# Mutating a nanobody against a Shewanella DUF4286 family protein

Target, a DUF4286 family protein from Shewanella: MIIYQVDLKIKNEVLVEYLSWLKPHIEKMMTFQGFLNAELCERVDLIDKGFSHFSVIYHLISEVDLQAYFDTYAKAMRDEGSKRFGDACQASRTVYRVNMSIERD

Starting nanobody, numbered sequentially along the chain: QVQLQESGGGLVQAGGSLRLSCAASGSVSGVLAMTWYRQAPGKQREWVATMLSGGTEFYASSVEGRFTLSRDNAKNTVYLQMNSLKPEDTAVYYCNLLTPDGNYWGQGTQVTVSS

Predicted complex (target, then binder):
Amino acid sequence: MIIYQVDLKIKNEVLVEYLSWLKPHIEKMMTFQGFLNAELCERVDLIDKGFSHFSVIYHLISEVDLQAYFDTYAKAMRDEGSKRFGDACQASRTVYRVNMSIERD
Amino acid sequence: QVQLQESGGGLVQAGGSLRLSCAASGSVSGVLAMTWYRQAPGKQREWVATMLSGGTEFYASSVEGRFTLSRDNAKNTVYLQMNSLKPEDTAVYYCNLLTPDGNYWGQGTQVTVSS
């Protein structure tokens, strides 16, 4: 299990347009091999005047699937956002391997 | 299918106040954001204010401190209280509702601020 986390810093004035665009963009990501689910999250513990902070958390089957995405589709998918929104949205990315999952009894 | 109805526009003197309403009807579920825009003649549409589903509010710098969002959850209605109105606030005000299924727009309400 791999977590691919995309952190988004979005100017408030374009937030609604960005979120409107983001949903079909996430749905397109979910068509790639090994992508299992995605969560769009609003960050609630940060105050950054003029900006909203969201994260898209993708769960993938394996590191091989994520590498295939990076090699094949990632540039095109990243260009879709940067071309439309430019400096109004900044993205950063983090990759995690899930070593253990613990469920409540 | 969501339908939006704006109301509360009109003519007001500079320094006056108006309260705009945006009432949503139809299959209203999963609302992510409710936003006010405005458009003056010959200008591009301008973002005014947004309320997220969690209650967080954002305002354009031109209206911050003068305009206030509020919500009546029972009526699926969002309000824009506009105080200390200026002639440059003259515009058609539009309500937008962002849902998982798409964007919905009202028909707009005219606000005219005379000097």

All structures here are computed, and every statement about binding is a prediction from a modeled interface, not a measurement.

## Leu52 to His, Leu98 to Trp

What do aromatic rings do in place of these CDR2 and CDR3 leucines? The variant scores below the starting design, which remains the running best. Neither has a reliable placement on the target, so contacts cannot explain the difference.

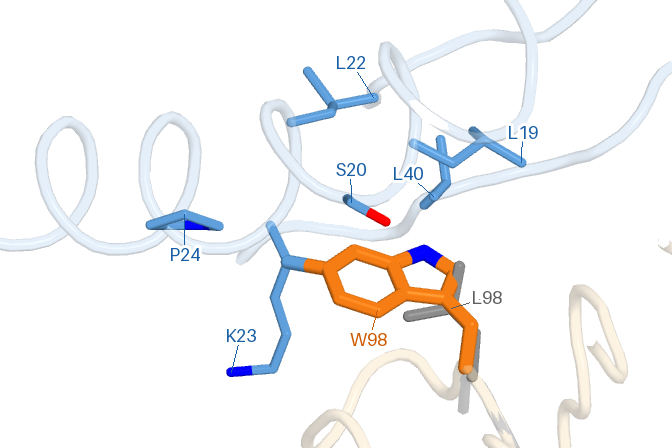
Leu98 to Trp near target Leu19 and Lys23, with the old binder overlaid on the new pose (old side chain gray, new orange, target blue). These views use one predicted model apiece and draw its polar contacts as dashes; the text goes by what most predictions agree on, which may be fewer bonds.

## Thr35 to Pro

Does proline suit this CDR1 position? The predicted effect is negative. The binding position stays uncertain, though losing a backbone NH to proline may disturb the nanobody's own fold.

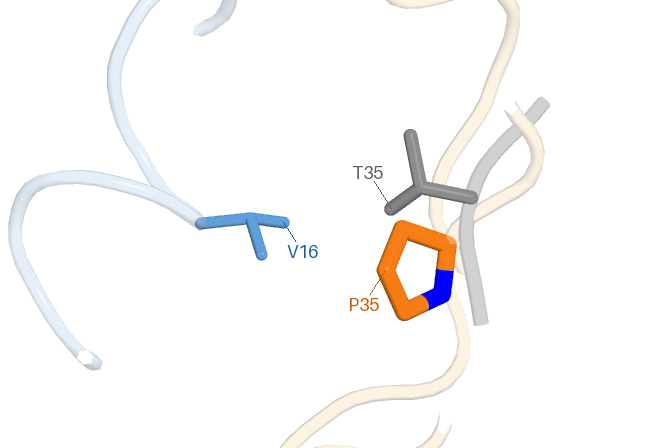
Thr35 to Pro, with target Val16.

## Thr35 to Ile, Asn96 to Asp

How does a more hydrophobic CDR1 fare alongside an acidic residue in CDR3? The pair scores below the running best. With no dependable model of the complex, neither mutation can be singled out.

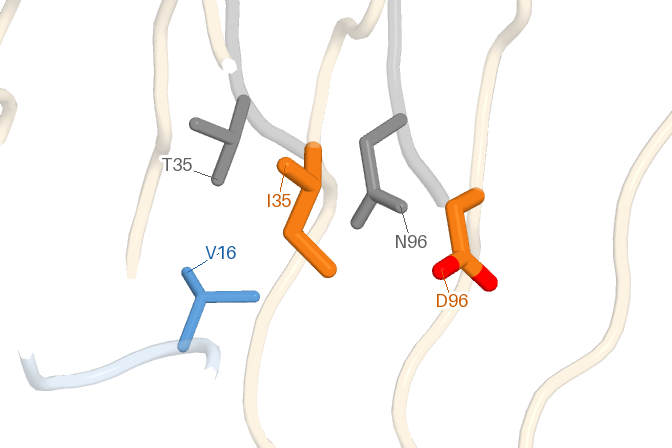
Thr35 to Ile and Asn96 to Asp, with target Val16.

## Leu52 to Asn

Can a polar amide replace this similarly sized CDR2 leucine? The predicted effect is negative, and the docking remains too uncertain to say why.

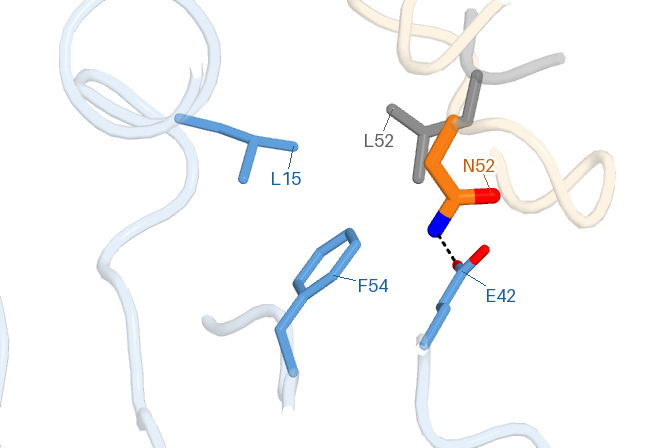
Leu52 to Asn, with target Leu15, Glu42 and Phe54.

## Thr56 to Ser, Leu98 to Arg

What follows from removing a methyl in CDR2 and adding positive charge in CDR3? This variant falls below the running best, with no trustworthy contacts to interpret.

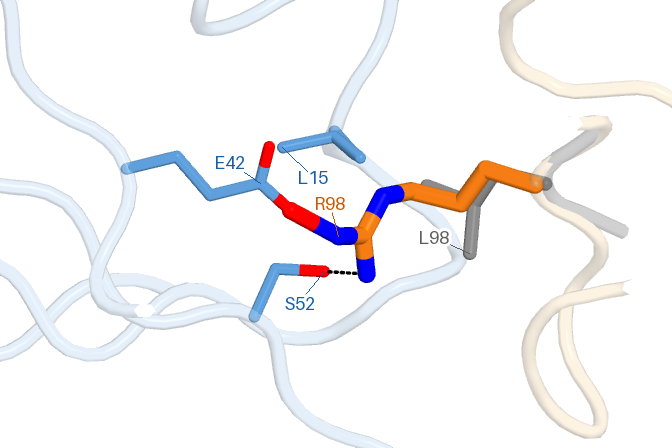
Leu98 to Arg near target Leu15, Glu42 and Ser52, with the old binder overlaid on the new pose.

## Leu98 to Pro

Does constraining the CDR3 backbone help? The predicted effect is negative. Proline also offers less hydrophobic surface than leucine, but the unsettled model cannot show which change matters.

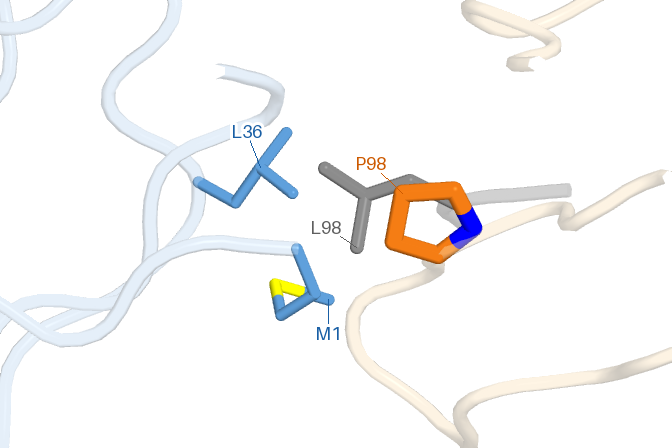
Leu98 to Pro near target Met1 and Leu36, with the old binder overlaid on the new pose.

## Leu52 to Pro, Leu98 to Gln

What if the CDR2 leucine becomes rigid and the CDR3 leucine polar? Together they score below the running best. No clear binding mode emerges to account for it.

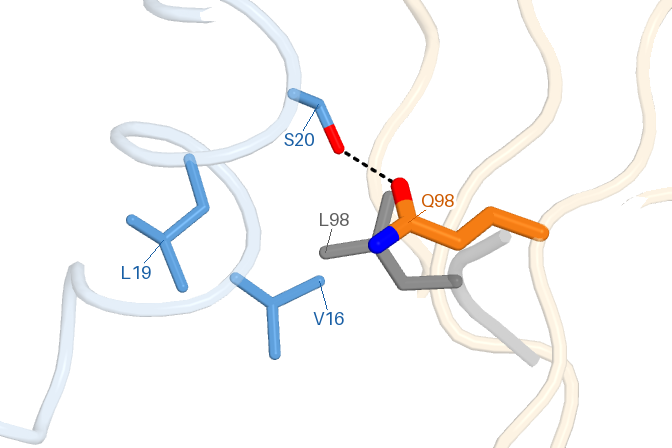
Leu98 to Gln, with target Val16, Leu19 and Ser20.

## Thr50 to Pro

How does proline fare early in CDR2? Its predicted effect is negative. The interface is unresolved, so strain in the nanobody's backbone is only a possible explanation.

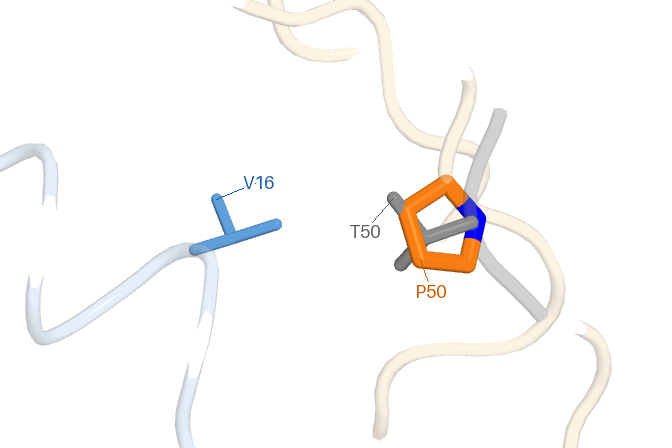
Thr50 to Pro, with target Val16.

## Asn103 to Tyr

Is a large aromatic side chain useful late in CDR3? The variant scores below the starting design, still the running best. Neither docks convincingly, leaving the cause open.

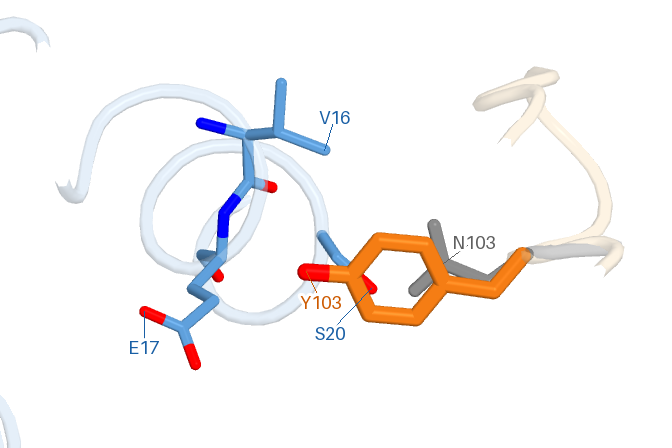
Asn103 to Tyr, with target Val16, Glu17 and Ser20.

## Phe58 to His, Pro100 to Ser

What comes of a polar ring in CDR2 and a more flexible CDR3? The predicted effect is strongly positive, and both mutations enter the running best.

The nanobody now takes up a well-defined position. Its His58 rests against target Asn12 and hydrogen-bonds to that loop residue and to target Ser52 on a strand, bonds that a phenylalanine ring cannot make. Binder Ser100 forms a backbone hydrogen bond with Lys23 on a target helix, perhaps helped by release from proline's constraint. Because the mutations arrive together, neither can take sole credit.

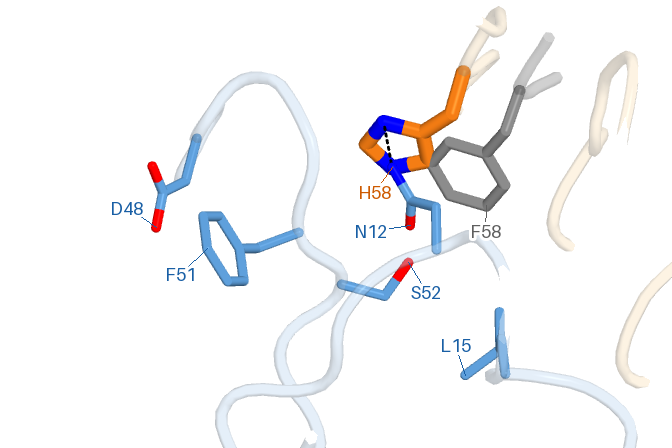
Phe58 to His, with target Asn12, Leu15, Asp48, Phe51 and Ser52.

## Thr35 to Val, His58 to Gln

How do valine in CDR1 and a flexible amide in CDR2 compare? They score below the running best.

Binder Val35 touches target Val16, as threonine does. Gln58 keeps the contact and hydrogen bond with target Asn12, but trades the bond to Ser52 for bonds to the backbone of Asp48, Gly50 and Phe51. That trade may be unfavorable, although the loss of the Thr35 hydroxyl could also contribute.

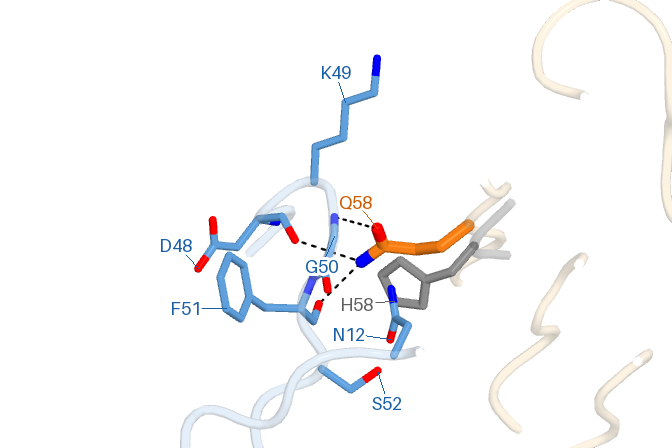
His58 to Gln, with target Asn12 and Asp48 through Ser52.

## Thr56 to Lys, Ser100 to Gln

Do longer polar side chains in CDR2 and CDR3 make a difference? The variant scores about level with the running best, and neither mutation is kept.

Binder Thr56 only grazes target Glu42, whereas Lys56 lies against Val44 and hydrogen-bonds to the backbone of Arg43 and Leu46. Gln100 retains the backbone bond to target Lys23. Lysine's new contacts may merely repay the cost of immobilizing a flexible side chain, or the mutations may offset each other.

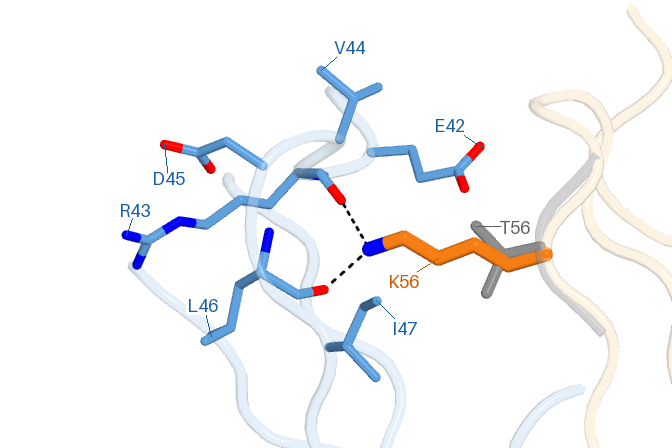
Thr56 to Lys, with target Glu42 through Ile47.

## Leu52 to Asp

Can this CDR2 position carry a negative charge? The predicted effect is strongly negative.

Binder Leu52 nestles against Glu42 and Phe54 on the target's strands, but with aspartate the model loses its defined binding position. The mutation probably sacrifices hydrophobic contact with Phe54 while placing like charges close together at Glu42.

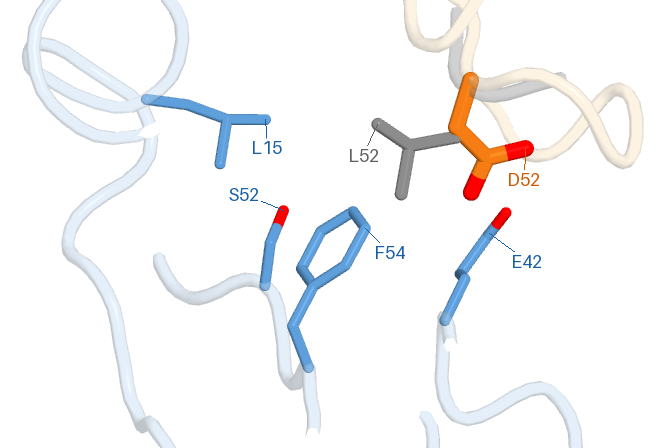
Leu52 to Asp near target Leu15, Glu42 and Phe54, with the variant overlaid on the earlier pose.

## Leu32 to Ile

Does moving a methyl branch in CDR1 matter? This variant scores far above the running best and replaces it.

Binder Leu32 just brushes target Leu40, while Ile32 sits against target Phe54, the ring that binder Leu52 also contacts. The two isomers are similarly hydrophobic, so the gain likely comes from shape: branching nearer the backbone seems to fit this surface better.

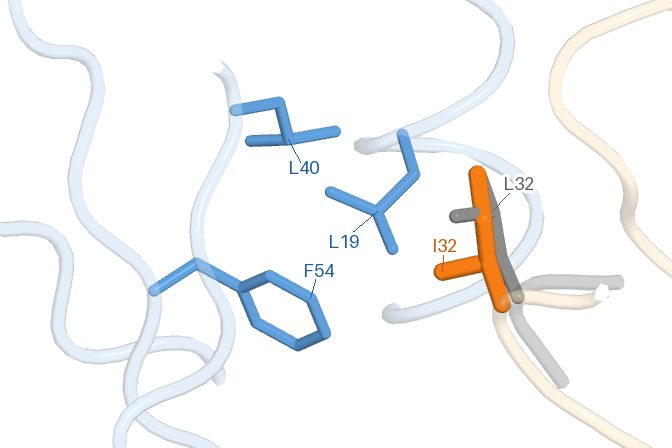
Leu32 to Ile, with target Leu19, Leu40 and Phe54.

## His58 to Tyr

What does a larger ring bearing a hydroxyl do at this CDR2 position? The predicted effect is negative, so histidine stays.

Binder Tyr58 lies against target Asn12, Phe51 and Ser52 and hydrogen-bonds to the Phe51 backbone, but it loses histidine's bonds to Asn12 and Ser52. Bridging those residues appears more valuable than broader contact. The variants with phenylalanine and glutamine fit this reading, though each also differs elsewhere.

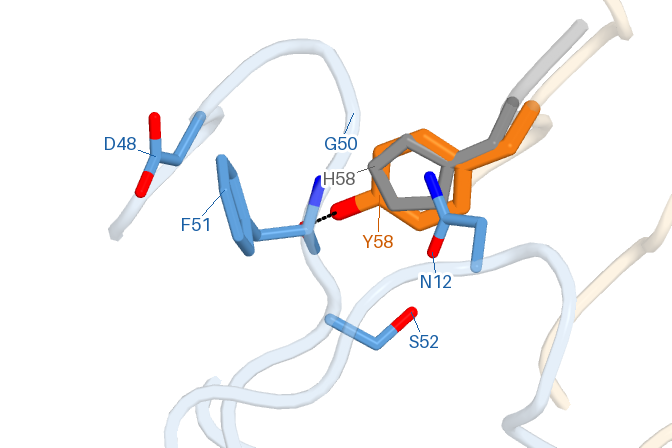
His58 to Tyr, with target Asn12, Asp48, Phe51 and Ser52.

## Thr50 to Pro, Gly55 to Ala

How does CDR2 respond to two backbone restrictions? The variant lands far below the running best.

Binder Thr50 makes only glancing contact with target Leu15, as does Gly55 with Glu42, yet after the mutations the complex is no longer reliably modeled. A distorted CDR2 seems likelier than the loss of such light contacts. Proline alone also lowers the starting design's score, but alanine's share is unknown.

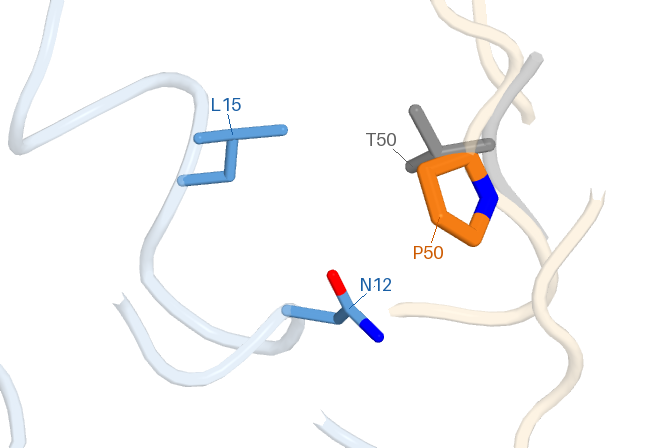
Thr50 to Pro near target Asn12 and Leu15, with the variant overlaid on the earlier pose.

## Leu52 to Phe

Is a bulkier hydrophobic residue welcome here in CDR2? Its predicted effect is strongly negative.

Leucine's contacts with target Glu42 and Phe54 give way to an uncertain placement of the whole nanobody. The rigid ring may not fit the available space. Variants with histidine, asparagine, proline and aspartate here also score lower, suggesting that both shape and hydrophobicity matter.

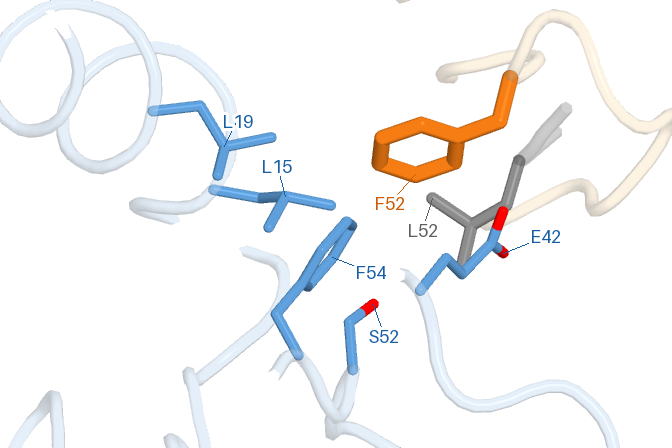
Leu52 to Phe near target Leu15, Glu42 and Phe54, with the variant overlaid on the earlier pose.

## Gly54 to Ser

What does a small hydroxyl side chain do in the CDR2 turn? The variant scores above the running best, and the mutation is kept.

Binder Gly54 hydrogen-bonds to target Glu42 through its backbone. Ser54 preserves that bond and adds one from its side chain. A hydroxyl is a good partner for a carboxylate, which plausibly explains the gain.

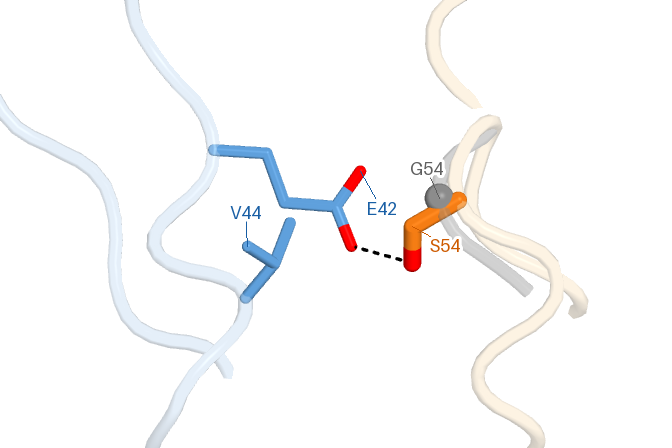
Gly54 to Ser, with target Glu42 and Val44.

## What this target wants from a binder

The best design overall combines Leu32 to Ile, Gly54 to Ser, Phe58 to His and Pro100 to Ser. It scores far above the start, with a confidently predicted interface.

Final sequence: QVQLQESGGGLVQAGGSLRLSCAASGSVSGVIAMTWYRQAPGKQREWVATMLSSGTEHYASSVEGRFTLSRDNAKNTVYLQMNSLKPEDTAVYYCNLLTSDGNYWGQGTQVTVSS

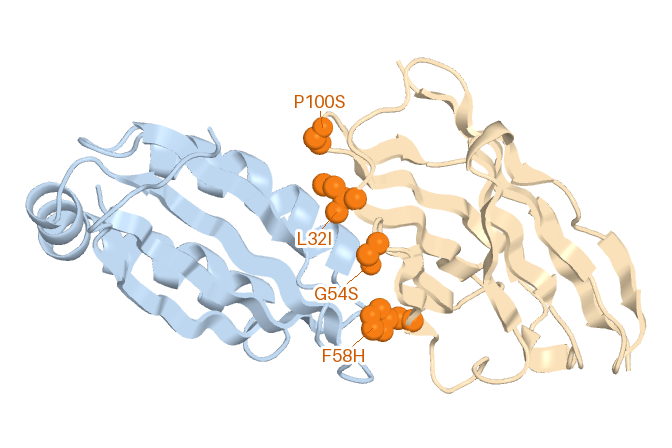
The final complex, with the target pale blue, the binder pale orange and the mutated side chains as orange spheres.

On the target's strands, the predictions favor branched aliphatic side chains against Phe54, supplied by binder Ile32 and Leu52. They favor small hydrogen-bond donors beside target Glu42, supplied by binder Ser53 and Ser54. At binder position 58, they prefer histidine, which bridges target Asn12 and Ser52.

Along the target's helix, binder Thr35, Tyr37 and Asn96 cover Val16, and hydrophobic Leu98 meets Leu19. Binder Asn103 hydrogen-bonds to target Ser20, while the backbone at position 100 bonds to Lys23 with either serine or glutamine present. The nanobody framework adds Trp47 against target Asn12 and Glu13, and a salt bridge from Glu64 to target Lys49. These contacts are modeled, but their individual worth is not established.

The predictions argue against charged, polar or aromatic replacements for binder Leu52, tyrosine at 58, and proline at 35, 50 or 98. They favor close fit and well-placed hydrogen bonds over simply reaching more of the target.